Design review of a minibinder against a winged helix protein

The target was a winged helix DNA-binding domain-containing protein from Alphaproteobacteria, possibly a single domain of the full protein. Its site was a largely helical surface with an adjoining loop, where hydrophobic side chains lay among charged ones. All structures and binding outcomes here were computed, with no affinity measurements behind them.

Target sequence: MVSDMTEEQPDRIIHQPVRTRIMAALFPLDPGAMLEFRDLKILTGASDGNLGGHITALEKARYIEVIKDFKAKRPRTRLMLSAEGRKAFDAYRTFLRALLDDGG

Starting binder, 86 residues: MSNRERFERIFERLAERLDLSNPEERRLLRRLRERAERFFRESNEADREQLEQILDFMEGAMRIASPSSMAEAVEAIVLIFVLASQ

A model of the two together, with the target as the first chain:
């Protein structure tokens, strides 16, 4: 039990380059603010299929919410960070900060 | 243009968007430079694509962040450099 609760083990869902960047893009936005799928494509450099798969993984983990609707009769997909996702990314940031402080 | 030159250009733009009278925001810029420089020293040609992806993220984050969230966006970039060094 002693070492099982360490903050040093990274979140296995978030600990992936594309998923980290998705969470990192959503985290600094105001509560309730959303990004469109196309914004995340630019931010991550991922292909449509690859990005879609990572979004599905984060949604299944309940870390993001995916809102599909229409704007001017065109399909629109938007993403926002959930309360659970914000908490999980806060913990992940603590893990990354521990790596940062390890050198200092 | 080299990736180092690209970094410097983005860094200047980020500095313009922060409040440099705020010591916490000055600290974030210092950490960003320290971690980017560490990455440049420790990386090789195999890391070129990863660096380009980080630079793309920096530009994108700068574009979408509001003035009130720019400091958090800069910290996210610092942490991405930390992750890339592991």
């Amino acid at each position: 039990m002693v070492s099982d609760m360490t903050e040093e083990q990274p979140d296995r869902i978030i600990h992936q380059p594309v998923r980290t960047r998705i969470m990192a893009a959503l985290f600094p936005l105001d509560p309730g603010a959303m990004l469109e799928f196309r914004d995340l494509k630019i931010l991550t450099g991922a292909s449509d299929g690859n990005l879609g798969g990572h979004i599905t993984a984060l949604e299944k983990a309940r870390y993001i919410e995916v809102i599909k609707d229409f704007k001017a009769k065109r399909p629109r997909t938007r993403l926002m960070l959930s309360a659970e996702g914000r908490k999980a990314f806060d913990a992940y940031r603590t893990f990354l900060r521990a790596l940062l402080d390890d050198g200092g | 243009m080299s990736n180092r030159e690209r970094f410097e250009r983005i860094f200047e733009r980020l500095a313009e968007r922060l409040d440099l009278s705020n010591p916490e925001e000055r600290r974030l810029l210092r950490r960003l430079r320290e971690r980017a420089e560490r990455f440049f020293r420790e990386s090789n040609e195999a890391d070129r694509e990863q660096l380009e992806q980080i630079l793309d993220f920096m530009e994108g984050a700068m574009r979408i962040a509001s003035p009130s969230s720019m400091a958090e966006a800069v910290e996210a970039i610092v942490l991405i450099f930390v992750l890339a060094s592991q």

Each mutant was compared with the template, meaning the best design up to that point. Edited residues always belong to the binder, and the partners they touch belong to the target.

The first mutant combined R31Q, E75A and L79I. R31 had rested on L100, E75 had formed salt bridges with R93 and R97, and L79 had lain against R93, L96 and R97. The edits were predicted to impair binding severely. No reliable pose emerged, so the loss of charge pairing could not be separated from the change in hydrophobic shape.

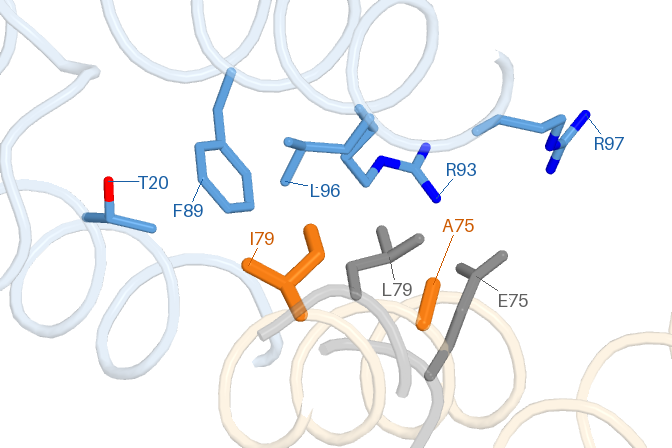
L79I and E75A near target T20, F89, R93, L96 and R97, with old side chains gray, new ones orange and target residues blue. These views use one predicted model apiece and draw its polar contacts as dashes; the discussion ignores those that don't recur across predictions.

R31Q was also tried with F57V and A61E. Besides the contact of R31 with L100, these edits involved F57, which covered R21, A24, A25 and L43, and A61, which grazed L43. The modelled interaction became far weaker, and the binder could not be placed with confidence. Shrinking the aromatic side chain or putting a charge beside L43 could have contributed, as could R31Q.

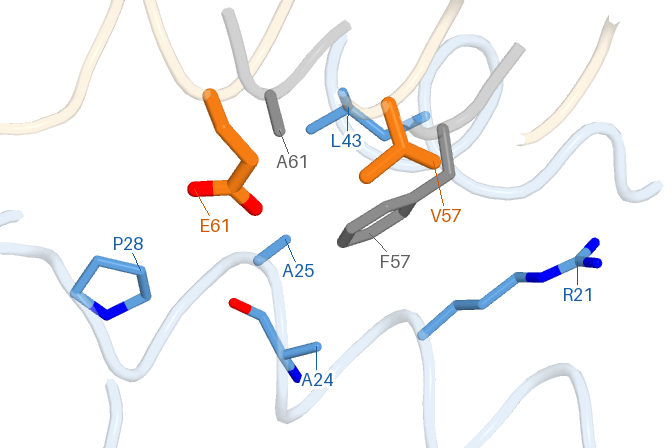
F57V and A61E with target R21, A24, A25, P28 and L43.

R35W replaced a helix 2 arginine that leaned on L100 and hydrogen-bonded to its backbone. Predicted binding fell sharply. Tryptophan still touched L100 but lost the hydrogen bond, and binder L79 left R97. The long, flexible donor probably suited this helix end better than a rigid ring.

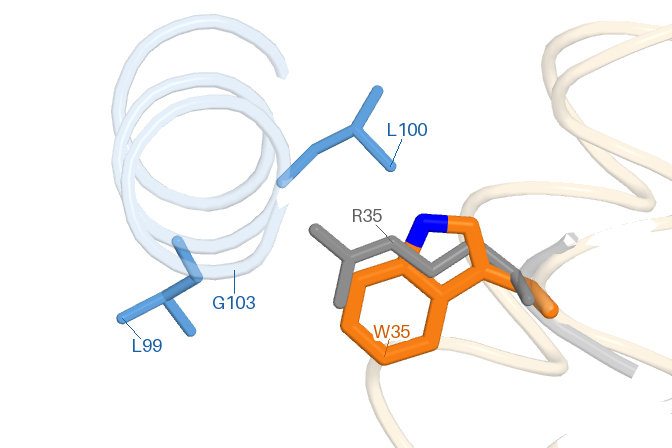
R35W beside target L99, L100 and G103.

Q50E changed a helix 3 glutamine with no lasting target contact. It was predicted to improve binding, and this mutant became the template. E50 only brushed R21, while binder E72 eased away from P28. Attraction between the new carboxylate and the arginine was a plausible cause.

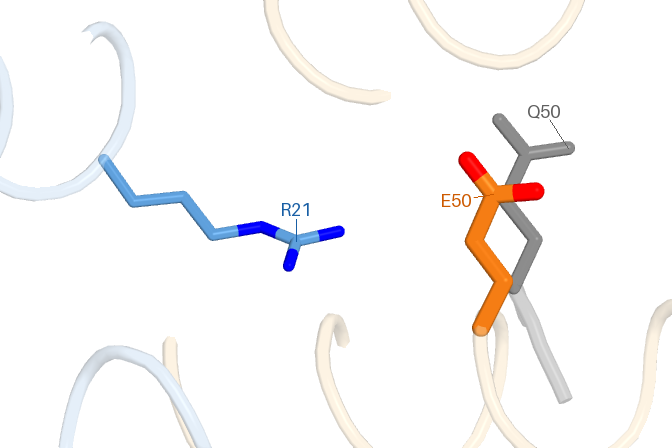
Q50E beside target R21.

Next came R31K, R63L and A73E. In the template, R31 touched L100 and paired with D101, R63 had no steady partner, and A73 sat against P28. The modelled interaction weakened drastically, leaving no dependable pose. A glutamate may have fitted badly against the proline, but no mutant tested it alone.

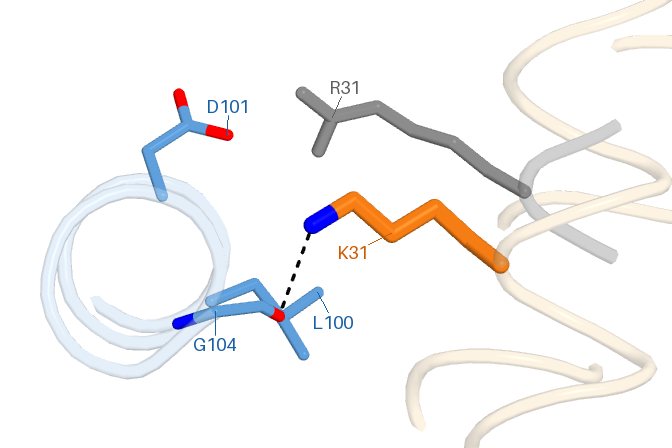
R31K with target L100, D101 and G104.

R31E, on its own, reversed the charge of the arginine that met L100 and D101. This was predicted to impair binding. E31 hardly reached L100, and the lost salt bridge to D101 probably counted against it.

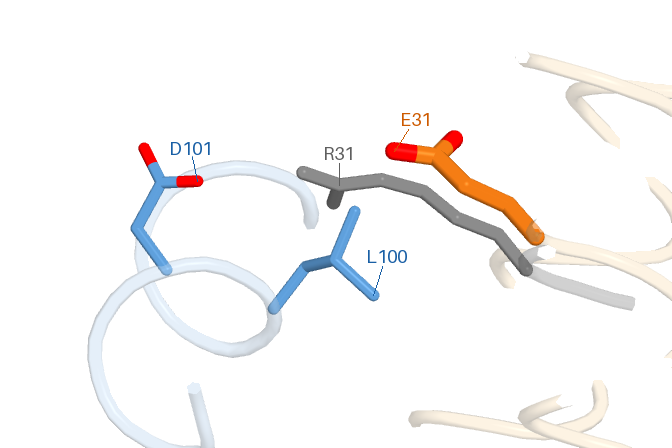
R31E with target L100 and D101.

E72Y replaced a helix 4 glutamate that skimmed F27 and P28. The modelled interaction became much weaker. Yet tyrosine settled on P28, and binder V78 and I80 gained contact with L100 and R21, respectively. These contacts did not explain the loss.

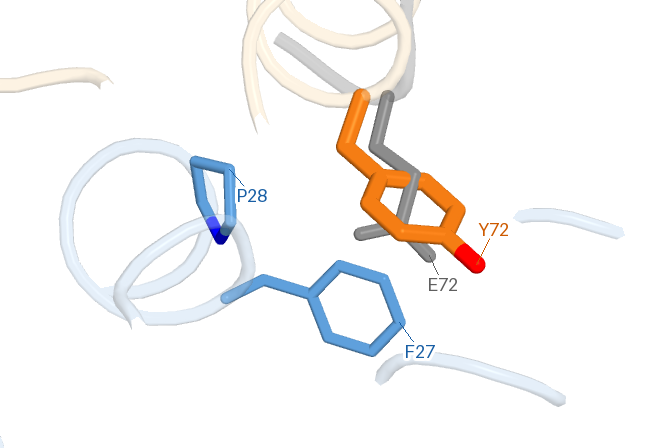
E72Y with target F27 and P28.

Another mutant joined E24R, R31E and L83A. Binder E24 had no regular partner, R31 met L100 and D101, and L83 lay on T20 and L96. Predicted binding was essentially unchanged, and the template stayed. R24 remained free, A83 kept only L96, and E31 paired with R97 despite lying near the like-charged D101. Binder E72, A76 and I80 gained packing on P28, A24 and R21, respectively. The new salt bridge or this resettling may have offset the cost seen with R31E alone.

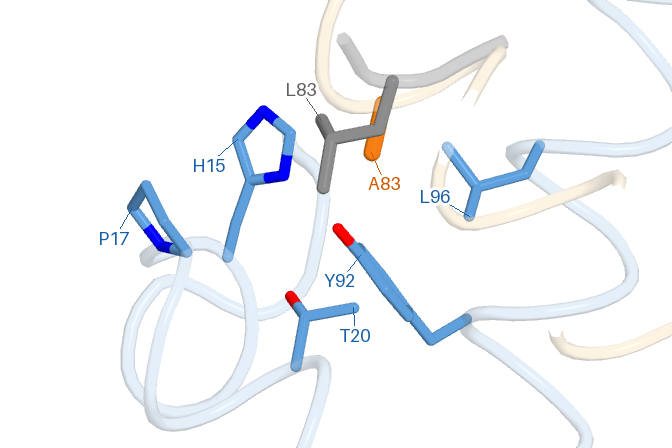
L83A among target H15, P17, T20, Y92 and L96.

A65Y, S69E and E72K were introduced together. A65, in the loop before helix 4, had no steady contact, S69 touched P28 and hydrogen-bonded to its backbone, and E72 lightly met F27 and P28. The modelled interaction got stronger, and all three edits passed into the template. Y65 hydrogen-bonded to the A25 backbone and covered P28, L29 and L43. E69 ran along P28, L29 and D30 and bonded to the D30 backbone, while K72 lay on F27 and P28. Binder I64 gained D39, I42 and L43, although R31 left L100, and Q53 and F57 left R21. Broader coverage of the target loop probably outweighed the like charges of E69 near D30 and K72 near R86, but no single edit could be credited.

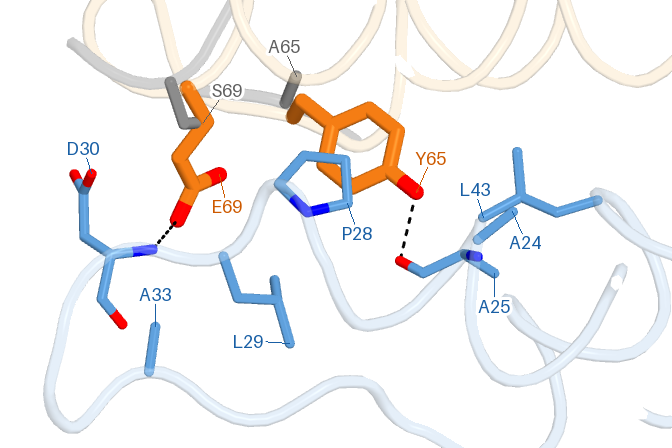
S69E and A65Y near target A24, A25, P28, L29, D30, A33 and L43, with the old binder overlaid on the new pose.

I64L, A76M and Q86I followed. I64 had touched D39, I42 and L43, A76 had rested on A24, and Q86 had just reached L100. The modelled interaction held about level, so the edits were not kept. M76 spread across A24, F27, P28, F89 and R93, while I86 stayed marginal. L64 lost I42, binder K72 and E75 lost F27, and I80 lost A24. Methionine seemed to take over packing from its neighbours more than add to it.

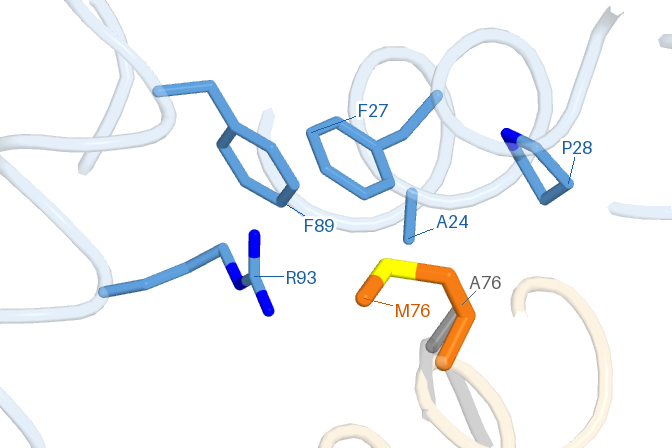
A76M among target A24, F27, P28, F89 and R93.

S68F replaced a serine that hydrogen-bonded to D30. It was predicted to impair binding greatly. Phenylalanine found no stable partner, and binder E69 lost L29 and its bond to the D30 backbone. Despite gains elsewhere by binder Q53, Y65 and A76, removing the hydroxyl apparently loosened the hold on the loop.

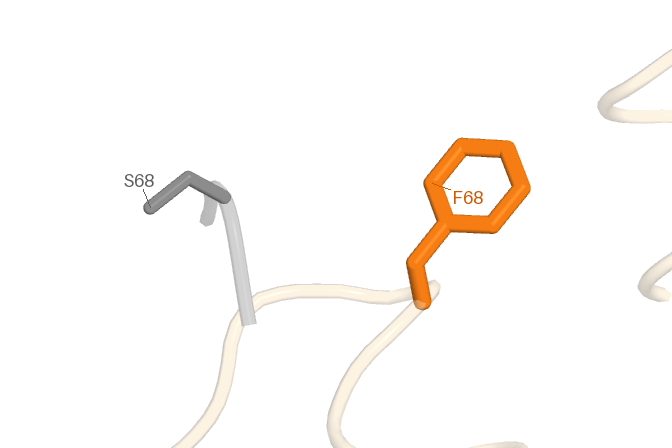
S68F, with the old binder overlaid on the new pose and no target residue near enough to draw.

E75D shortened a glutamate that touched F27 and paired with R93. Predicted binding barely moved, and the template was retained. D75 gave up F27 but bridged both R93 and R97, suggesting that charge mattered more here than length.

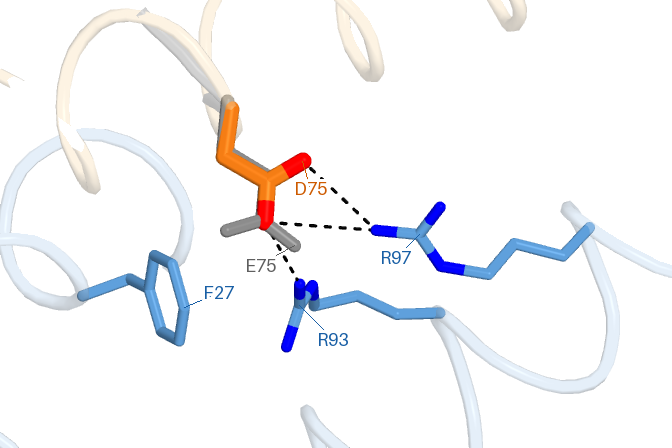
E75D with target F27, R93 and R97.

E69N, K72E and L83A altered, in turn, the residues lying along P28 to D30, on F27 and P28, and on T20 and L96. The modelled interaction got weaker. N69 hydrogen-bonded to D30 and the P28 backbone but packed only on P28. E72 kept F27 and P28, A83 lost T20, and binder S68 lost its bond to D30. Thinner loop coverage may have contributed, though the edits could not be separated.

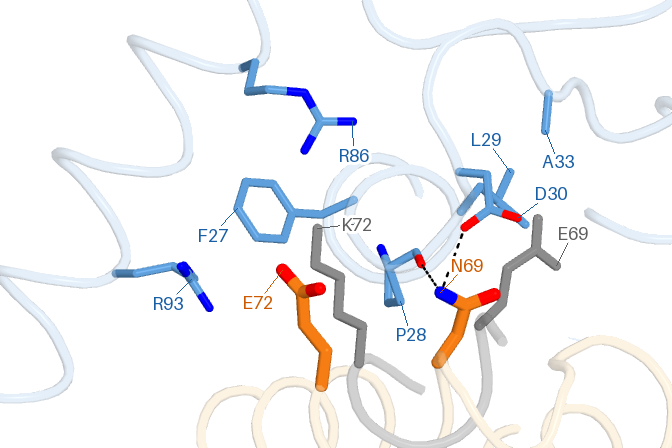
E69N and K72E with target F27, P28, L29, D30, A33, R86 and R93.

L79K changed the leucine nestled against F89, R93 and L96. A large drop in binding was predicted. Lysine retained only R93, a neighbour of like charge. Lost hydrophobic packing and added repulsion were the likely causes.

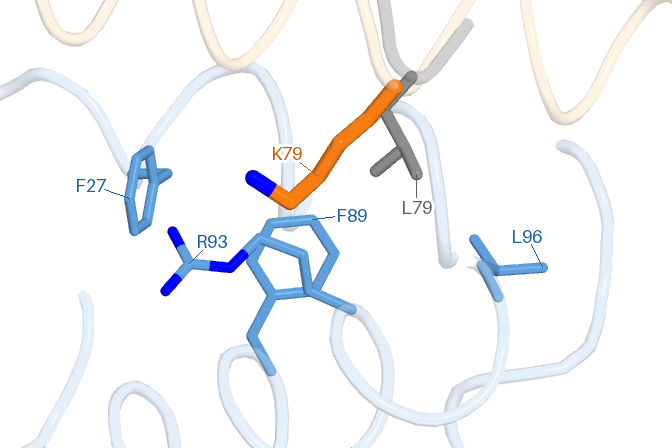
L79K with target F27, F89, R93 and L96.

R35I, E50D and E69R formed the next mutant. By then R35 only grazed L100, E50 had a salt bridge with R21, and E69 followed the loop from P28 to D30. The combination was predicted to impair binding. I35 packed on L100, and R69 paired with D30 and bonded to the P28 and L29 backbone. However, D50 scarcely reached R21, and binder S68 lost D30. Those losses may have outweighed the new charge pair.

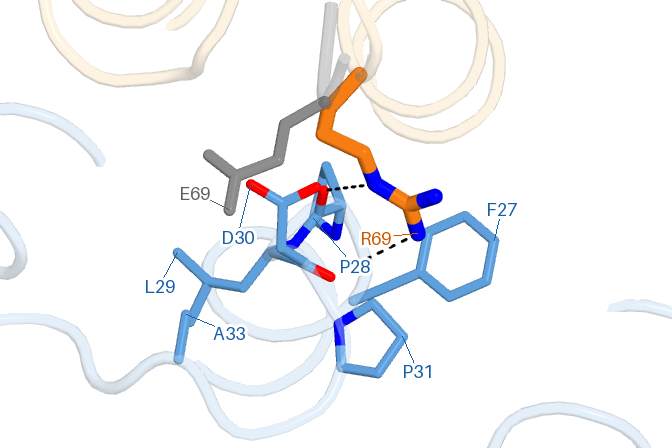
E69R with target F27, P28, L29, D30, P31 and A33.

E69T alone altered the glutamate that spanned P28, L29 and D30 and bonded to the D30 backbone. The modelled interaction weakened. Threonine touched only P28, and binder S68 again lost its hydrogen bond. Glutamate's reach and fit along the loop appeared to be worth its unfavorable charge.

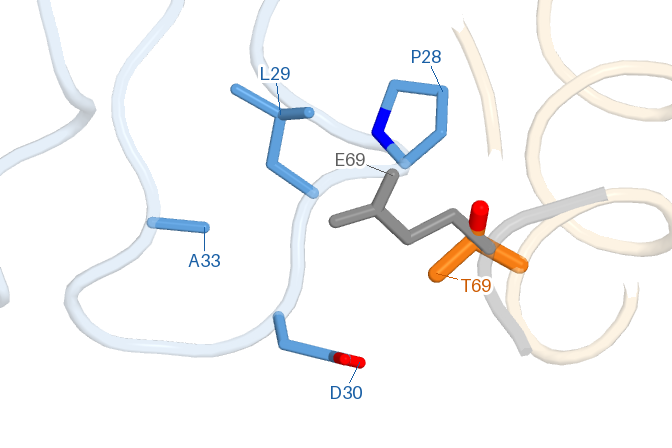
E69T with target P28, L29, D30 and A33.

E50A, R63M and E69D changed the salt-bridge partner of R21, an arginine brushing I42, and the same loop-spanning glutamate. Predicted binding declined. Neither A50 nor M63 held a contact, and D69 packed only on P28 while remaining near the charge of D30. Binder S68 lost D30 and E75 lost F27. The missing salt bridge and the shorter reach at position 69 were both plausible causes.

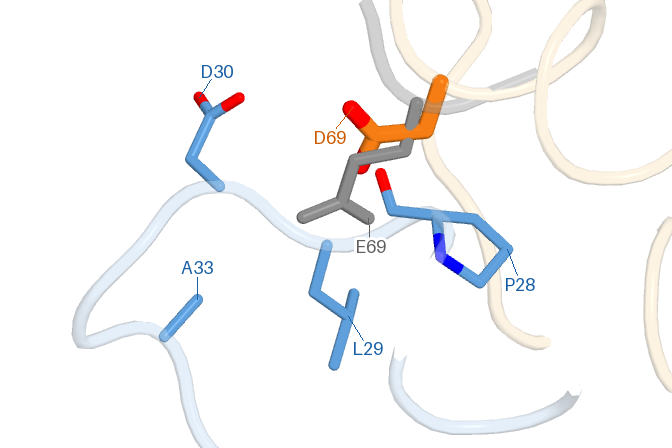
E69D with target P28, L29, D30 and A33.

L83R replaced the leucine on T20 and L96. The modelled interaction stayed about as strong, and the edit was not adopted. Arginine touched H15 and T20 and hydrogen-bonded to Y92 and to the side chain and backbone of H15. These polar contacts apparently made up for leaving L96.

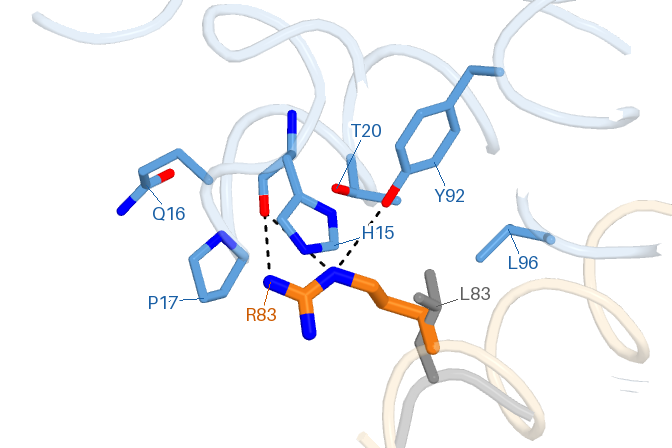
L83R among target H15, Q16, P17, T20, Y92 and L96.

The best design carried Q50E, A65Y, S69E and E72K. It was predicted to bind far better than the starting binder, with a confidently modelled interface.

Final binder: MSNRERFERIFERLAERLDLSNPEERRLLRRLRERAERFFRESNEADREELEQILDFMEGAMRIYSPSEMAKAVEAIVLIFVLASQ

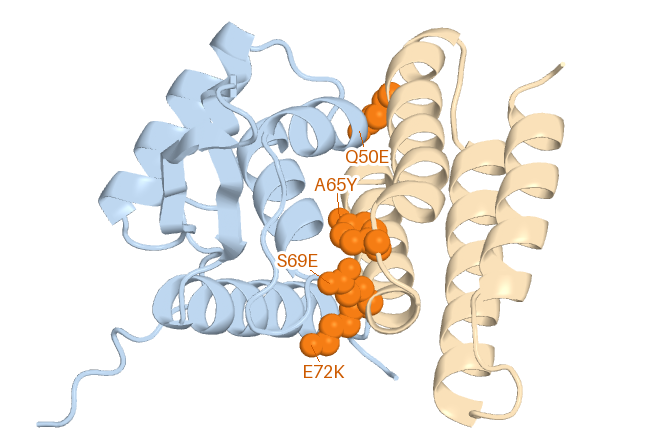
The final complex, with the target pale blue, the binder pale orange and side chains that differ from the start shown as orange spheres.

The predictions favored a binder that covered the target loop from F27 to D30 while keeping hydrophobic contact with the helices. On the binder, that meant a small hydrogen-bonding residue at 68 for D30, the reach of glutamate at 69, and leucine at 79 against F89 and L96. Y65 and K72 belonged to the favored loop arrangement, though neither was tested alone. F57 and I64 covered target L43, and A73, A76, I80 and V82 completed the packing along helix 4. Acidic side chains suited the target's arginines, with glutamate at 50 for R21 and either acid at 75 for R93, while position 83 accepted leucine or arginine. The predictions argued against aromatic rings at 35, 68 and 72, a positive charge at 79, shorter side chains at 69, and an uncompensated charge reversal at 31. Extra contacts alone did not reliably strengthen the modelled interaction.